# Designing a minibinder against the arginine repressor

Target, the arginine repressor: MTENLTRAFKELLNQERFGSQSEIVDALKKQGFTGINQSKISRMLSKFGAVRTRNTKMEMVYCLPNELSVPNTSSPLKNLVLDVDHNAMLIVIKTTPGAAQLIARLLDSIGKSEGILGTIAGDDTIFVTPTNNKPIDELLQNIQRLFENTL

Starting binder: SRARFLRILRLLREDEARNRRAYQRWANIVRRIVNRRRGRRGQPPIVIDVDDEFGYYDDFPDYVSRDLQRRYLQARNRFFVNRHVVRSLEAQQ

Predicted complex (target, then binder):
Amino acid sequence: MTENLTRAFKELLNQERFGSQSEIVDALKKQGFTGINQSKISRMLSKFGAVRTRNTKMEMVYCLPNELSVPNTSSPLKNLVLDVDHNAMLIVIKTTPGAAQLIARLLDSIGKSEGILGTIAGDDTIFVTPTNNKPIDELLQNIQRLFENTL
Amino acid sequence: SRARFLRILRLLREDEARNRRAYQRWANIVRRIVNRRRGRRGQPPIVIDVDDEFGYYDDFPDYVSRDLQRRYLQARNRFFVNRHVVRSLEAQQ
């Protein structure tokens, strides 16, 4: 991979305008990199640690992480949990897509000793039931502390 | 405690293996459908490397049903979220 291709690729991602790998391929081909394909772009995205983010137009696009970004020092679980709330009988946890089953697994591993009777998880939502002896407000607070702590 | 950390890490590694297999199964279905059509058109086959987070096929052709797209992406998201958490916990050891 030449330095010119690498520079062009990084410049494209810094524009924050490309939401698919095929768009990146097309843009590079227009710049004269005719040997590029989606397989190579996929490897470059991985190699340079590219992420998907929302741009100022609220479109999901590929971008390169800022080298000056503060390293993430919080628990890896905290960033996956979007909301925790309850009604009279259930705690409801909203997560990023695909995280619900992982988080429910962790809650189940804590078990009845911490007031968790059981969980049900979809793709982005978890229902948690408390044991009869655990006030639901208290369990919610304990769950929130669990997600805030570094393992 | 250290014992709890190691127990959680072990459980998540086991989940990662299961999620990888599930994602591989959906990836195989998508790959076969796409490559059947590409073969008829004289186009080179696609490859889906399930270990490459950016190697998935994210520009689905119109003939891949919306339900299949959803199932593929759900399996993919579960696997890579799981792997990210496992790798983050391993880095804390």
């Amino acid at each position: 991979m030449t330095e010119n291709l690498t520079r062009a690729f990084k410049e494209l991602l810094n524009q924050e305008r490309f939401g698919s790998q095929s768009e990146i391929v097309d843009a590079l081909k227009k710049q004269g990199f005719t040997g590029i394909n989606q397989s190579k772009i996929s490897r470059m995205l991985s190699k340079f640690g590219a992420v998907r983010t929302r741009n100022t137009k609220m479109e999901m696009v590929y971008c390169l992480p800022n080298e000056l970004s503060v390293p993430n020092t919080s628990s890896p679980l905290k960033n996956l949990v979007l909301d925790v709330d309850h009604n009279a009988m259930l705690i409801v946890i909203k997560t990023t897509p695909g995280a619900a089953q992982l988080i429910a697994r962790l809650l189940d591993s804590i078990g009845k000793s911490e007031g968790i009777l059981g969980t049900i998880a979809g793709d982005d939502t978890i229902f948690v039931t408390p044991t009869n002896n655990k006030p639901i407000d208290e369990l919610l607070q304990n769950i929130q502390r669990l997600f805030e702590n570094t393992l | 405690s250290r014992a709890r950390f190691l127990r959680i890490l072990r459980l998540l590694r086991e989940d990662e293996a299961r999620n990888r297999r599930a994602y591989q199964r959906w990836a195989n279905i998508v790959r076969r459908i796409v490559n059947r059509r590409r073969g008829r058109r004289g186009q080179p086959p696609i490859v889906i490397d399930v270990d490459d987070e950016f190697g998935y096929y994210d520009d689905f052709p119109d003939y891949v049903s919306r339900d299949l797209q959803r199932r593929y992406l759900q399996a993919r998201n579960r696997f890579f979220v799981n792997r990210h958490v496992v790798r983050s916990l391993e880095a804390q050891q």

All structures and binding outcomes here were computed, and none was measured.

## Helix 2 and the target's L102

Round 1 changed the binder's D to E at position 59, R to K at position 78 and N to H at position 82, and was computed to be unfavorable against the starting design, the current lead. In the loop, E59 kept the hydrogen bond to target S22. In helix 2, H82 packed on target Q101 and L102, but K78 lost arginine's salt bridge to target D123. Lysine's shorter reach may have mattered, though the mutations were not separated.

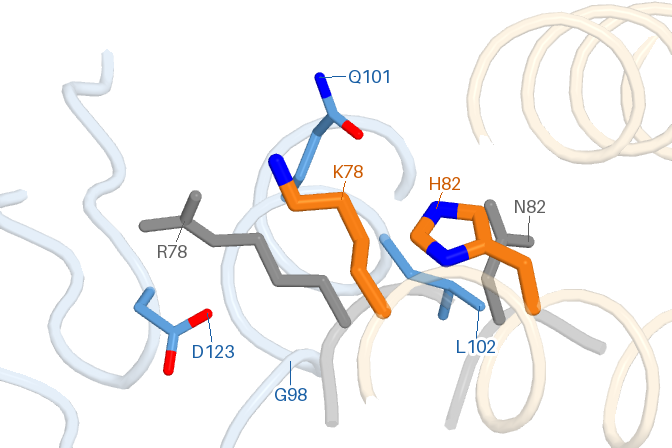
R to K at position 78 and N to H at position 82 near target G98, Q101, L102 and D123, with old side chains gray, new ones orange and target residues blue. The close-ups each come from a single predicted structure, whose polar contacts are dashed; the text follows the consensus of the predictions, so the two can differ.

Round 2, R to M at position 4 and V to M at position 85, was computed to be unfavorable. Position 4, in helix 1, only grazed the target either way. Binder M85 added target P76 to valine's contacts with L77 and L102, while binder F5 lost target L151. Extra packing at one site did not ensure a better design.

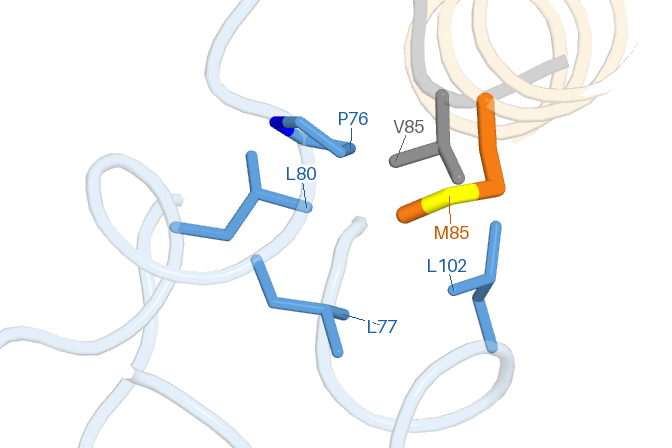
V to M at position 85, with target P76, L77, L80 and L102.

In round 3, N to L at position 82 was computed to be strongly unfavorable. Binder N82 had rested on target L102, so leucine might have seemed a natural partner, yet the mutant could not be placed reliably on the target.

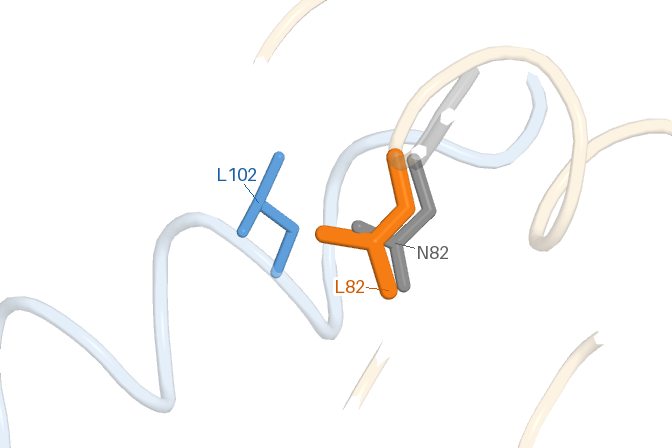
N to L at position 82, beside target L102.

Round 4 tried N to W at position 82, also computed to be strongly unfavorable. Again there was no dependable binding geometry to inspect. The site may have suited a small polar amide better than a larger, more hydrophobic group.

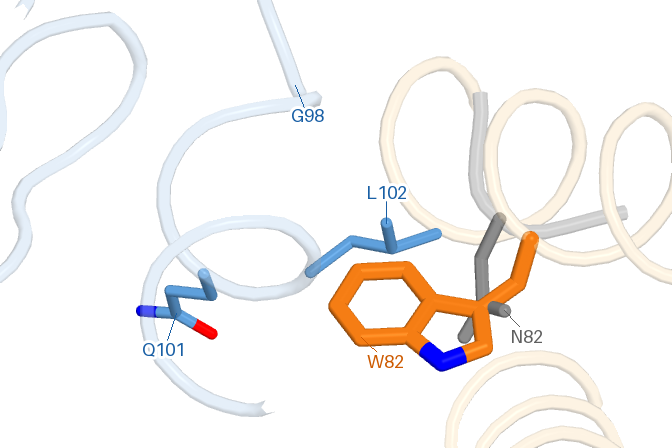
N to W at position 82, with target G98, Q101 and L102.

## The loop and the face of helix 2

Round 5 combined D to Y at position 52 with Y to N at position 56, and was computed to be roughly neutral. Binder Y52 traded a hydrogen bond to target S46 for packing on S42, and binder N56 bonded to the backbone of target G19. The binder shifted, and its F54 lost backbone hydrogen bonds to target Q21 and S42. Gains and losses apparently balanced, and the current lead stayed.

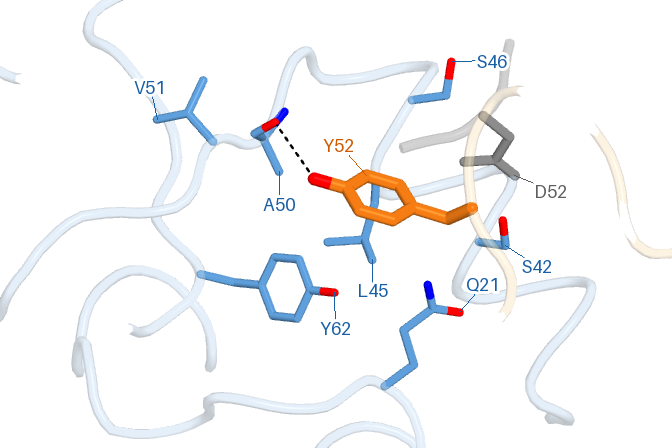
D to Y at position 52 near target Q21, S42, S46 and Y62, with the old binder overlaid on the new pose.

Round 6 made D to Y at position 58, V to I at position 85 and S to F at position 88, a set computed to be unfavorable. Binder Y58 gave up aspartate's hydrogen bond to target Y62 and packed on F48 and L68. Binder I85 added target L80, while binder F88 lay on target L77 instead of P76. The pose moved and helix 1 lost contacts with target L102 and L151, perhaps the price of accommodating larger side chains.

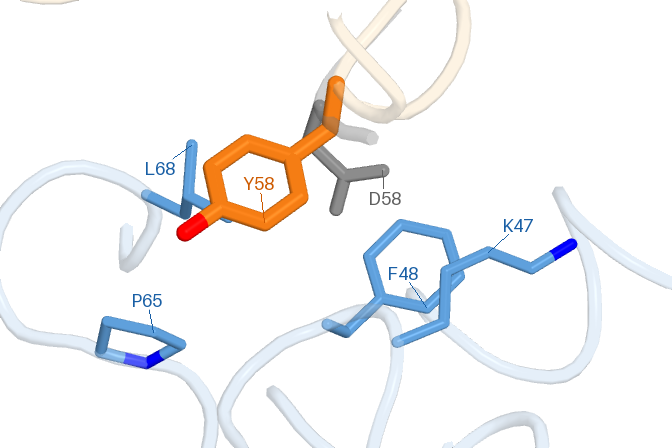
D to Y at position 58 near target K47, F48, P65 and L68, with the old binder overlaid on the new pose.

In round 7, D to N at position 59, Q to K at position 74 and N to F at position 82 were together computed to be unfavorable. Binder N59 lost the hydrogen bond to target S22, which a neutral amide would generally accept less strongly than a carboxylate. Binder K74 packed on target D123 without a salt bridge. Binder F82 kept the contact with target L102, but binder L12 lost it.

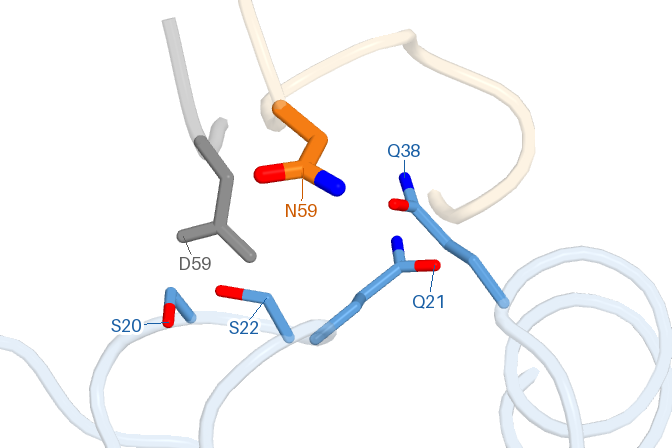
D to N at position 59, with target S20, Q21, S22 and Q38.

Round 8 brought Q to N at position 74, R to V at position 78 and V to F at position 81, and was computed to be strongly unfavorable. No trustworthy complex emerged. Valine could not have replaced binder R78's salt bridge, and a ring might have crowded the spot where binder V81 met target L80, G98 and A99. Both explanations remained inferences.

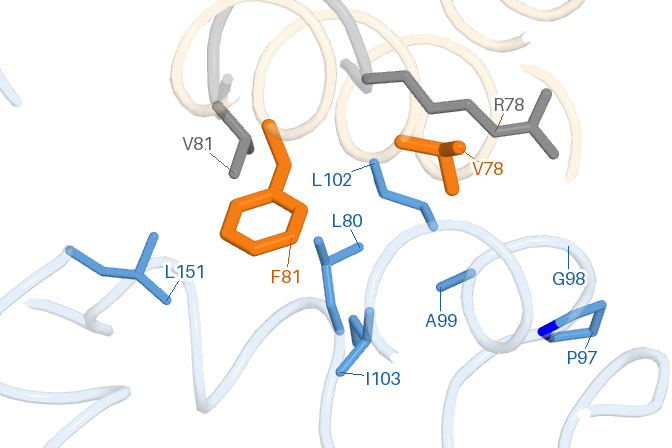
V to F at position 81 and R to V at position 78, with target residues including L80, G98, A99 and L102.

## Helix 1 and the outer contacts of helix 2

Round 9 changed L to M at position 11 and was computed to be favorable. Binder L11 had only brushed target R105 and S109, whereas M11 packed on R105. Methionine's long, flexible side chain plausibly fitted better along arginine's aliphatic stem. Binder Y57 also gained packing and a hydrogen bond with target Y62, although binder F5 lost target L151. This design became the current lead.

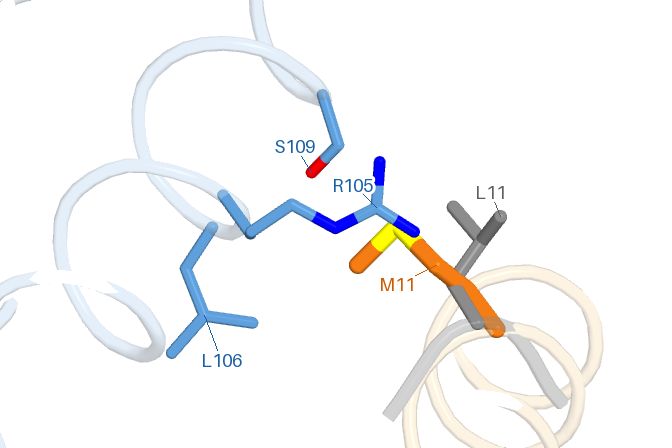
L to M at position 11, with target R105, L106 and S109.

For round 10, L to R at position 89 was computed to be unfavorable. Binder L89 had packed on target L151, but R89 made only glancing contact with T150 and L151. A charged side chain was probably a poor match for this nonpolar spot.

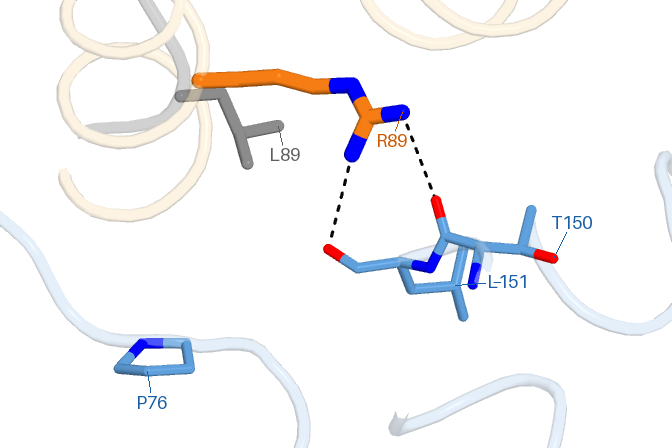
L to R at position 89, with target P76, T150 and L151.

Round 11 paired L to F at position 12 with G to T at position 55, and the pair was computed to be favorable. Binder F12 retained leucine's partners, target L102 and L106, and binder I8 regained packing on L106. Binder T55 lost glycine's backbone hydrogen bond to target S42. The ring may have covered the leucine patch more fully, but neither mutation was tested alone. Both joined M11 in the current lead.

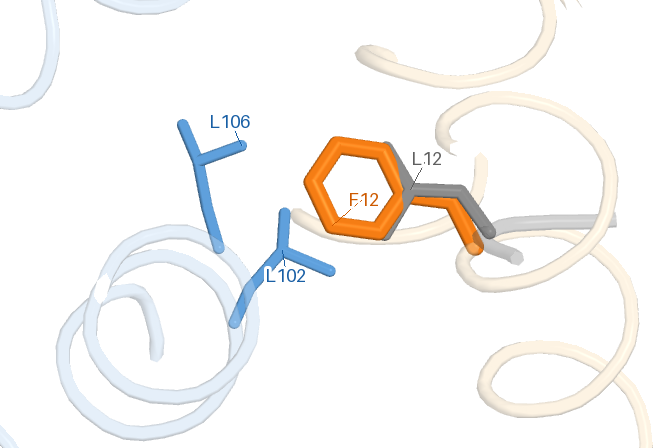
L to F at position 12, with target L102 and L106.

Round 12, with Y to P at position 56, L to R at position 73 and S to A at position 88, was computed to be unfavorable. Binder P56 and R73 had no lasting target contact, and A88 still packed on target P76. Elsewhere, binder F12, D52 and Y57 lost target L106, S46 and R52, respectively. Proline might have constrained the loop, but the mutated residues' contacts offered little explanation.

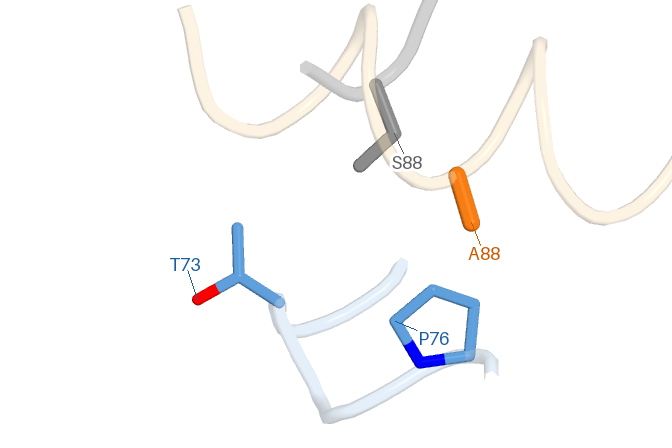
S to A at position 88, with target T73 and P76.

N to L at position 77, in round 13, was computed to be strongly unfavorable. Binder N77 had made only faint contact with target P97 and G98, yet the mutant had no reliable placement. Those contacts did not explain so large an effect.

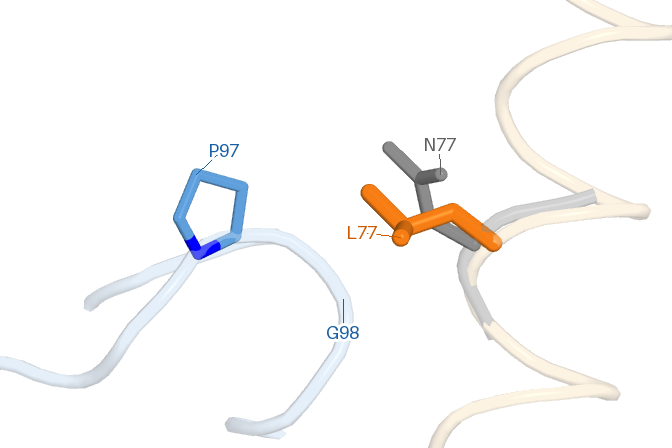
N to L at position 77, with target P97 and G98.

## The loop and the helices around it

Round 14 introduced I to V at position 8, E to G at position 53 and F to Y at position 54, and was computed to make little difference. Binder V8 kept target L106 and L151. The pose shifted, with binder G53 forming a backbone hydrogen bond to target N66. Binder Y54 left phenylalanine's site among target S42, L45, S46, A50 and Y62, and merely skimmed N66 and E67. The loop seemed to tolerate more than one placement, and the current lead was retained.

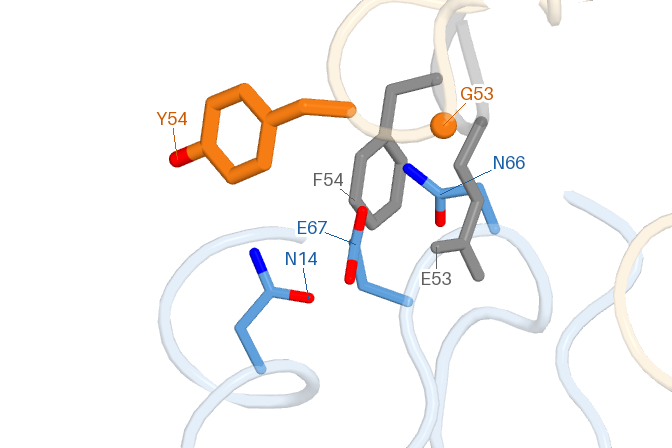
F to Y at position 54 and E to G at position 53 near target N14, N66 and E67, with the old binder overlaid on the new pose.

In round 15, F to Y at position 5, F to A at position 12 and Y to H at position 57 were computed to be strongly unfavorable as a group. Binder Y5 still met target L151, and H57 exchanged packing on target R52 for a hydrogen bond to Y62. Binder A12 no longer reached target L102 or L106. Losing that hydrophobic cover was a likely cause, though it was not isolated.

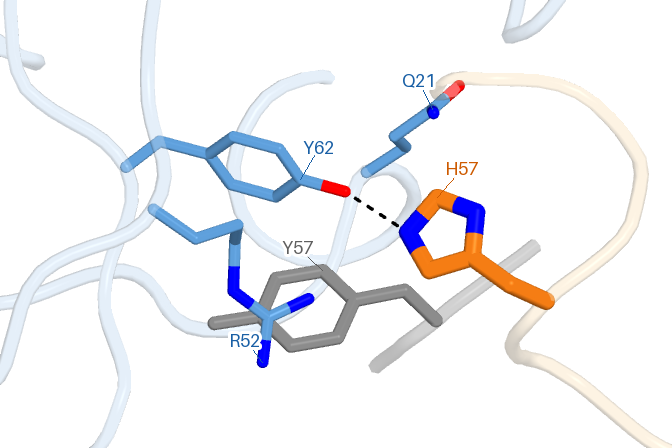
Y to H at position 57, with target Q21, R52 and Y62.

Round 16 made F to Y at position 54, L to R at position 73 and L to Y at position 89, and was computed to be favorable. Binder Y54 packed on target S42 and S46, a smaller footprint than phenylalanine's, and its backbone bonded to S42 instead of Q21. Binder R73 stayed clear of the target, while Y89 kept leucine's partners, target P76 and L151. The contacts did not clearly explain the gain, and Y54 and R73 had each appeared earlier in designs that did not improve. All three mutations entered the current lead.

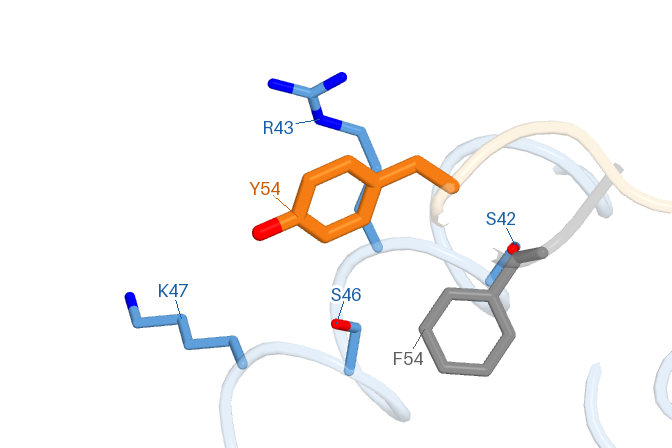
F to Y at position 54 near target S42, R43, S46 and K47, with the old binder overlaid on the new pose.

Round 17 returned to N to L at position 82, computed to be strongly unfavorable in this background too. Binder L82 packed on target L102, which N82 now hardly touched. Closer hydrophobic contact thus accompanied a much poorer prediction, and the contacts did not reveal why.

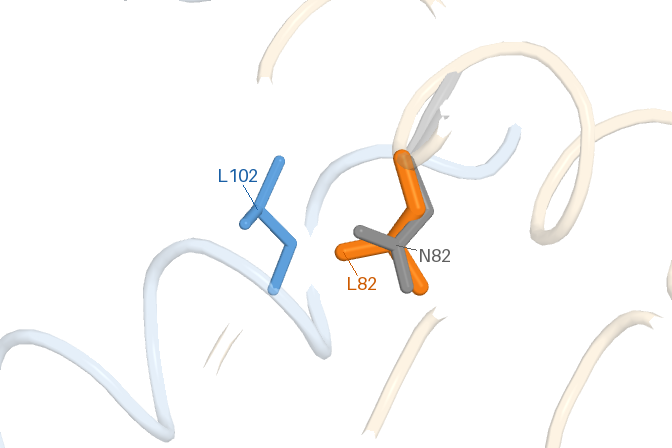
N to L at position 82 beside target L102, with the old binder overlaid on the new pose.

Round 18 combined T to G at position 55, Y to S at position 56 and N to L at position 82, and was computed to be unfavorable. Binder G55 and S56 lay away from the target, so Y56's hydrogen bond to target Y62 disappeared. Binder L82 again packed on target L102. The penalty was smaller than for L82 alone, suggesting that the mutations' effects depended on one another.

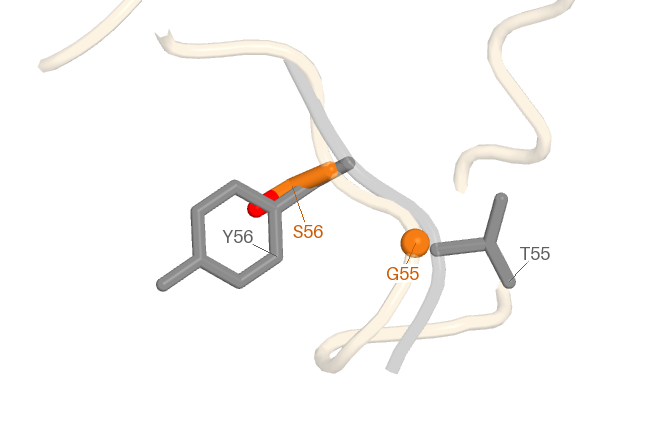
Y to S at position 56 and T to G at position 55, with the old binder overlaid on the new pose and no target residue near enough to draw.

## The whole interface

The best design came from round 16 and carried M11, F12, Y54, T55, R73 and Y89. It was computed to be far more favorable than the start, with a confidently predicted interface.

Final binder: SRARFLRILRMFREDEARNRRAYQRWANIVRRIVNRRRGRRGQPPIVIDVDDEYTYYDDFPDYVSRDLQRRYRQARNRFFVNRHVVRSYEAQQ

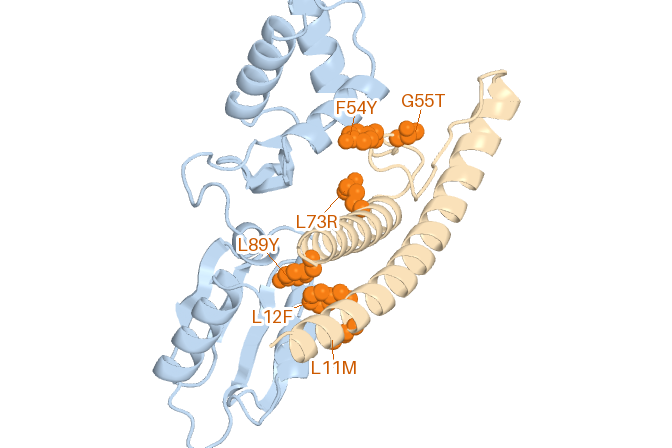
The final complex, with the target pale blue, the binder pale orange and side chains that differ from the start as orange spheres.

The predictions favored hydrophobic cover of the target's leucine-rich surface. In binder helix 1, F5 and I8 met target L151, with I8 also reaching L106. Position 12 appeared to need a large nonpolar side chain over target L102 and L106. Methionine at position 11, the only isolated improvement, lay along target R105, which also formed a salt bridge with binder D15.

In helix 2, the predictions favored compact valines at binder position 81, against target L80, G98 and A99, and at position 85, against L77 and L102. They also favored a small residue at 88 beside target P76, and leucine or tyrosine at 89 on L151. Binder R78 supplied a long, positive side chain for target D123.

The loop's placement varied more, but the best prediction had binder Y54 on target S42 and S46, with hydrogen bonds from binder Y56 to target Y62 and from binder D59 to target S22.

The clearest changes to avoid were leucine at binder position 77, leucine or tryptophan at 82, and arginine at 89. Designs that shrank position 12, replaced R78 or enlarged 81 or 85 also fared worse, though always alongside other mutations. Every design that replaced N82 was computed to be unfavorable, so the predictions favored keeping this small polar residue even beside a target leucine.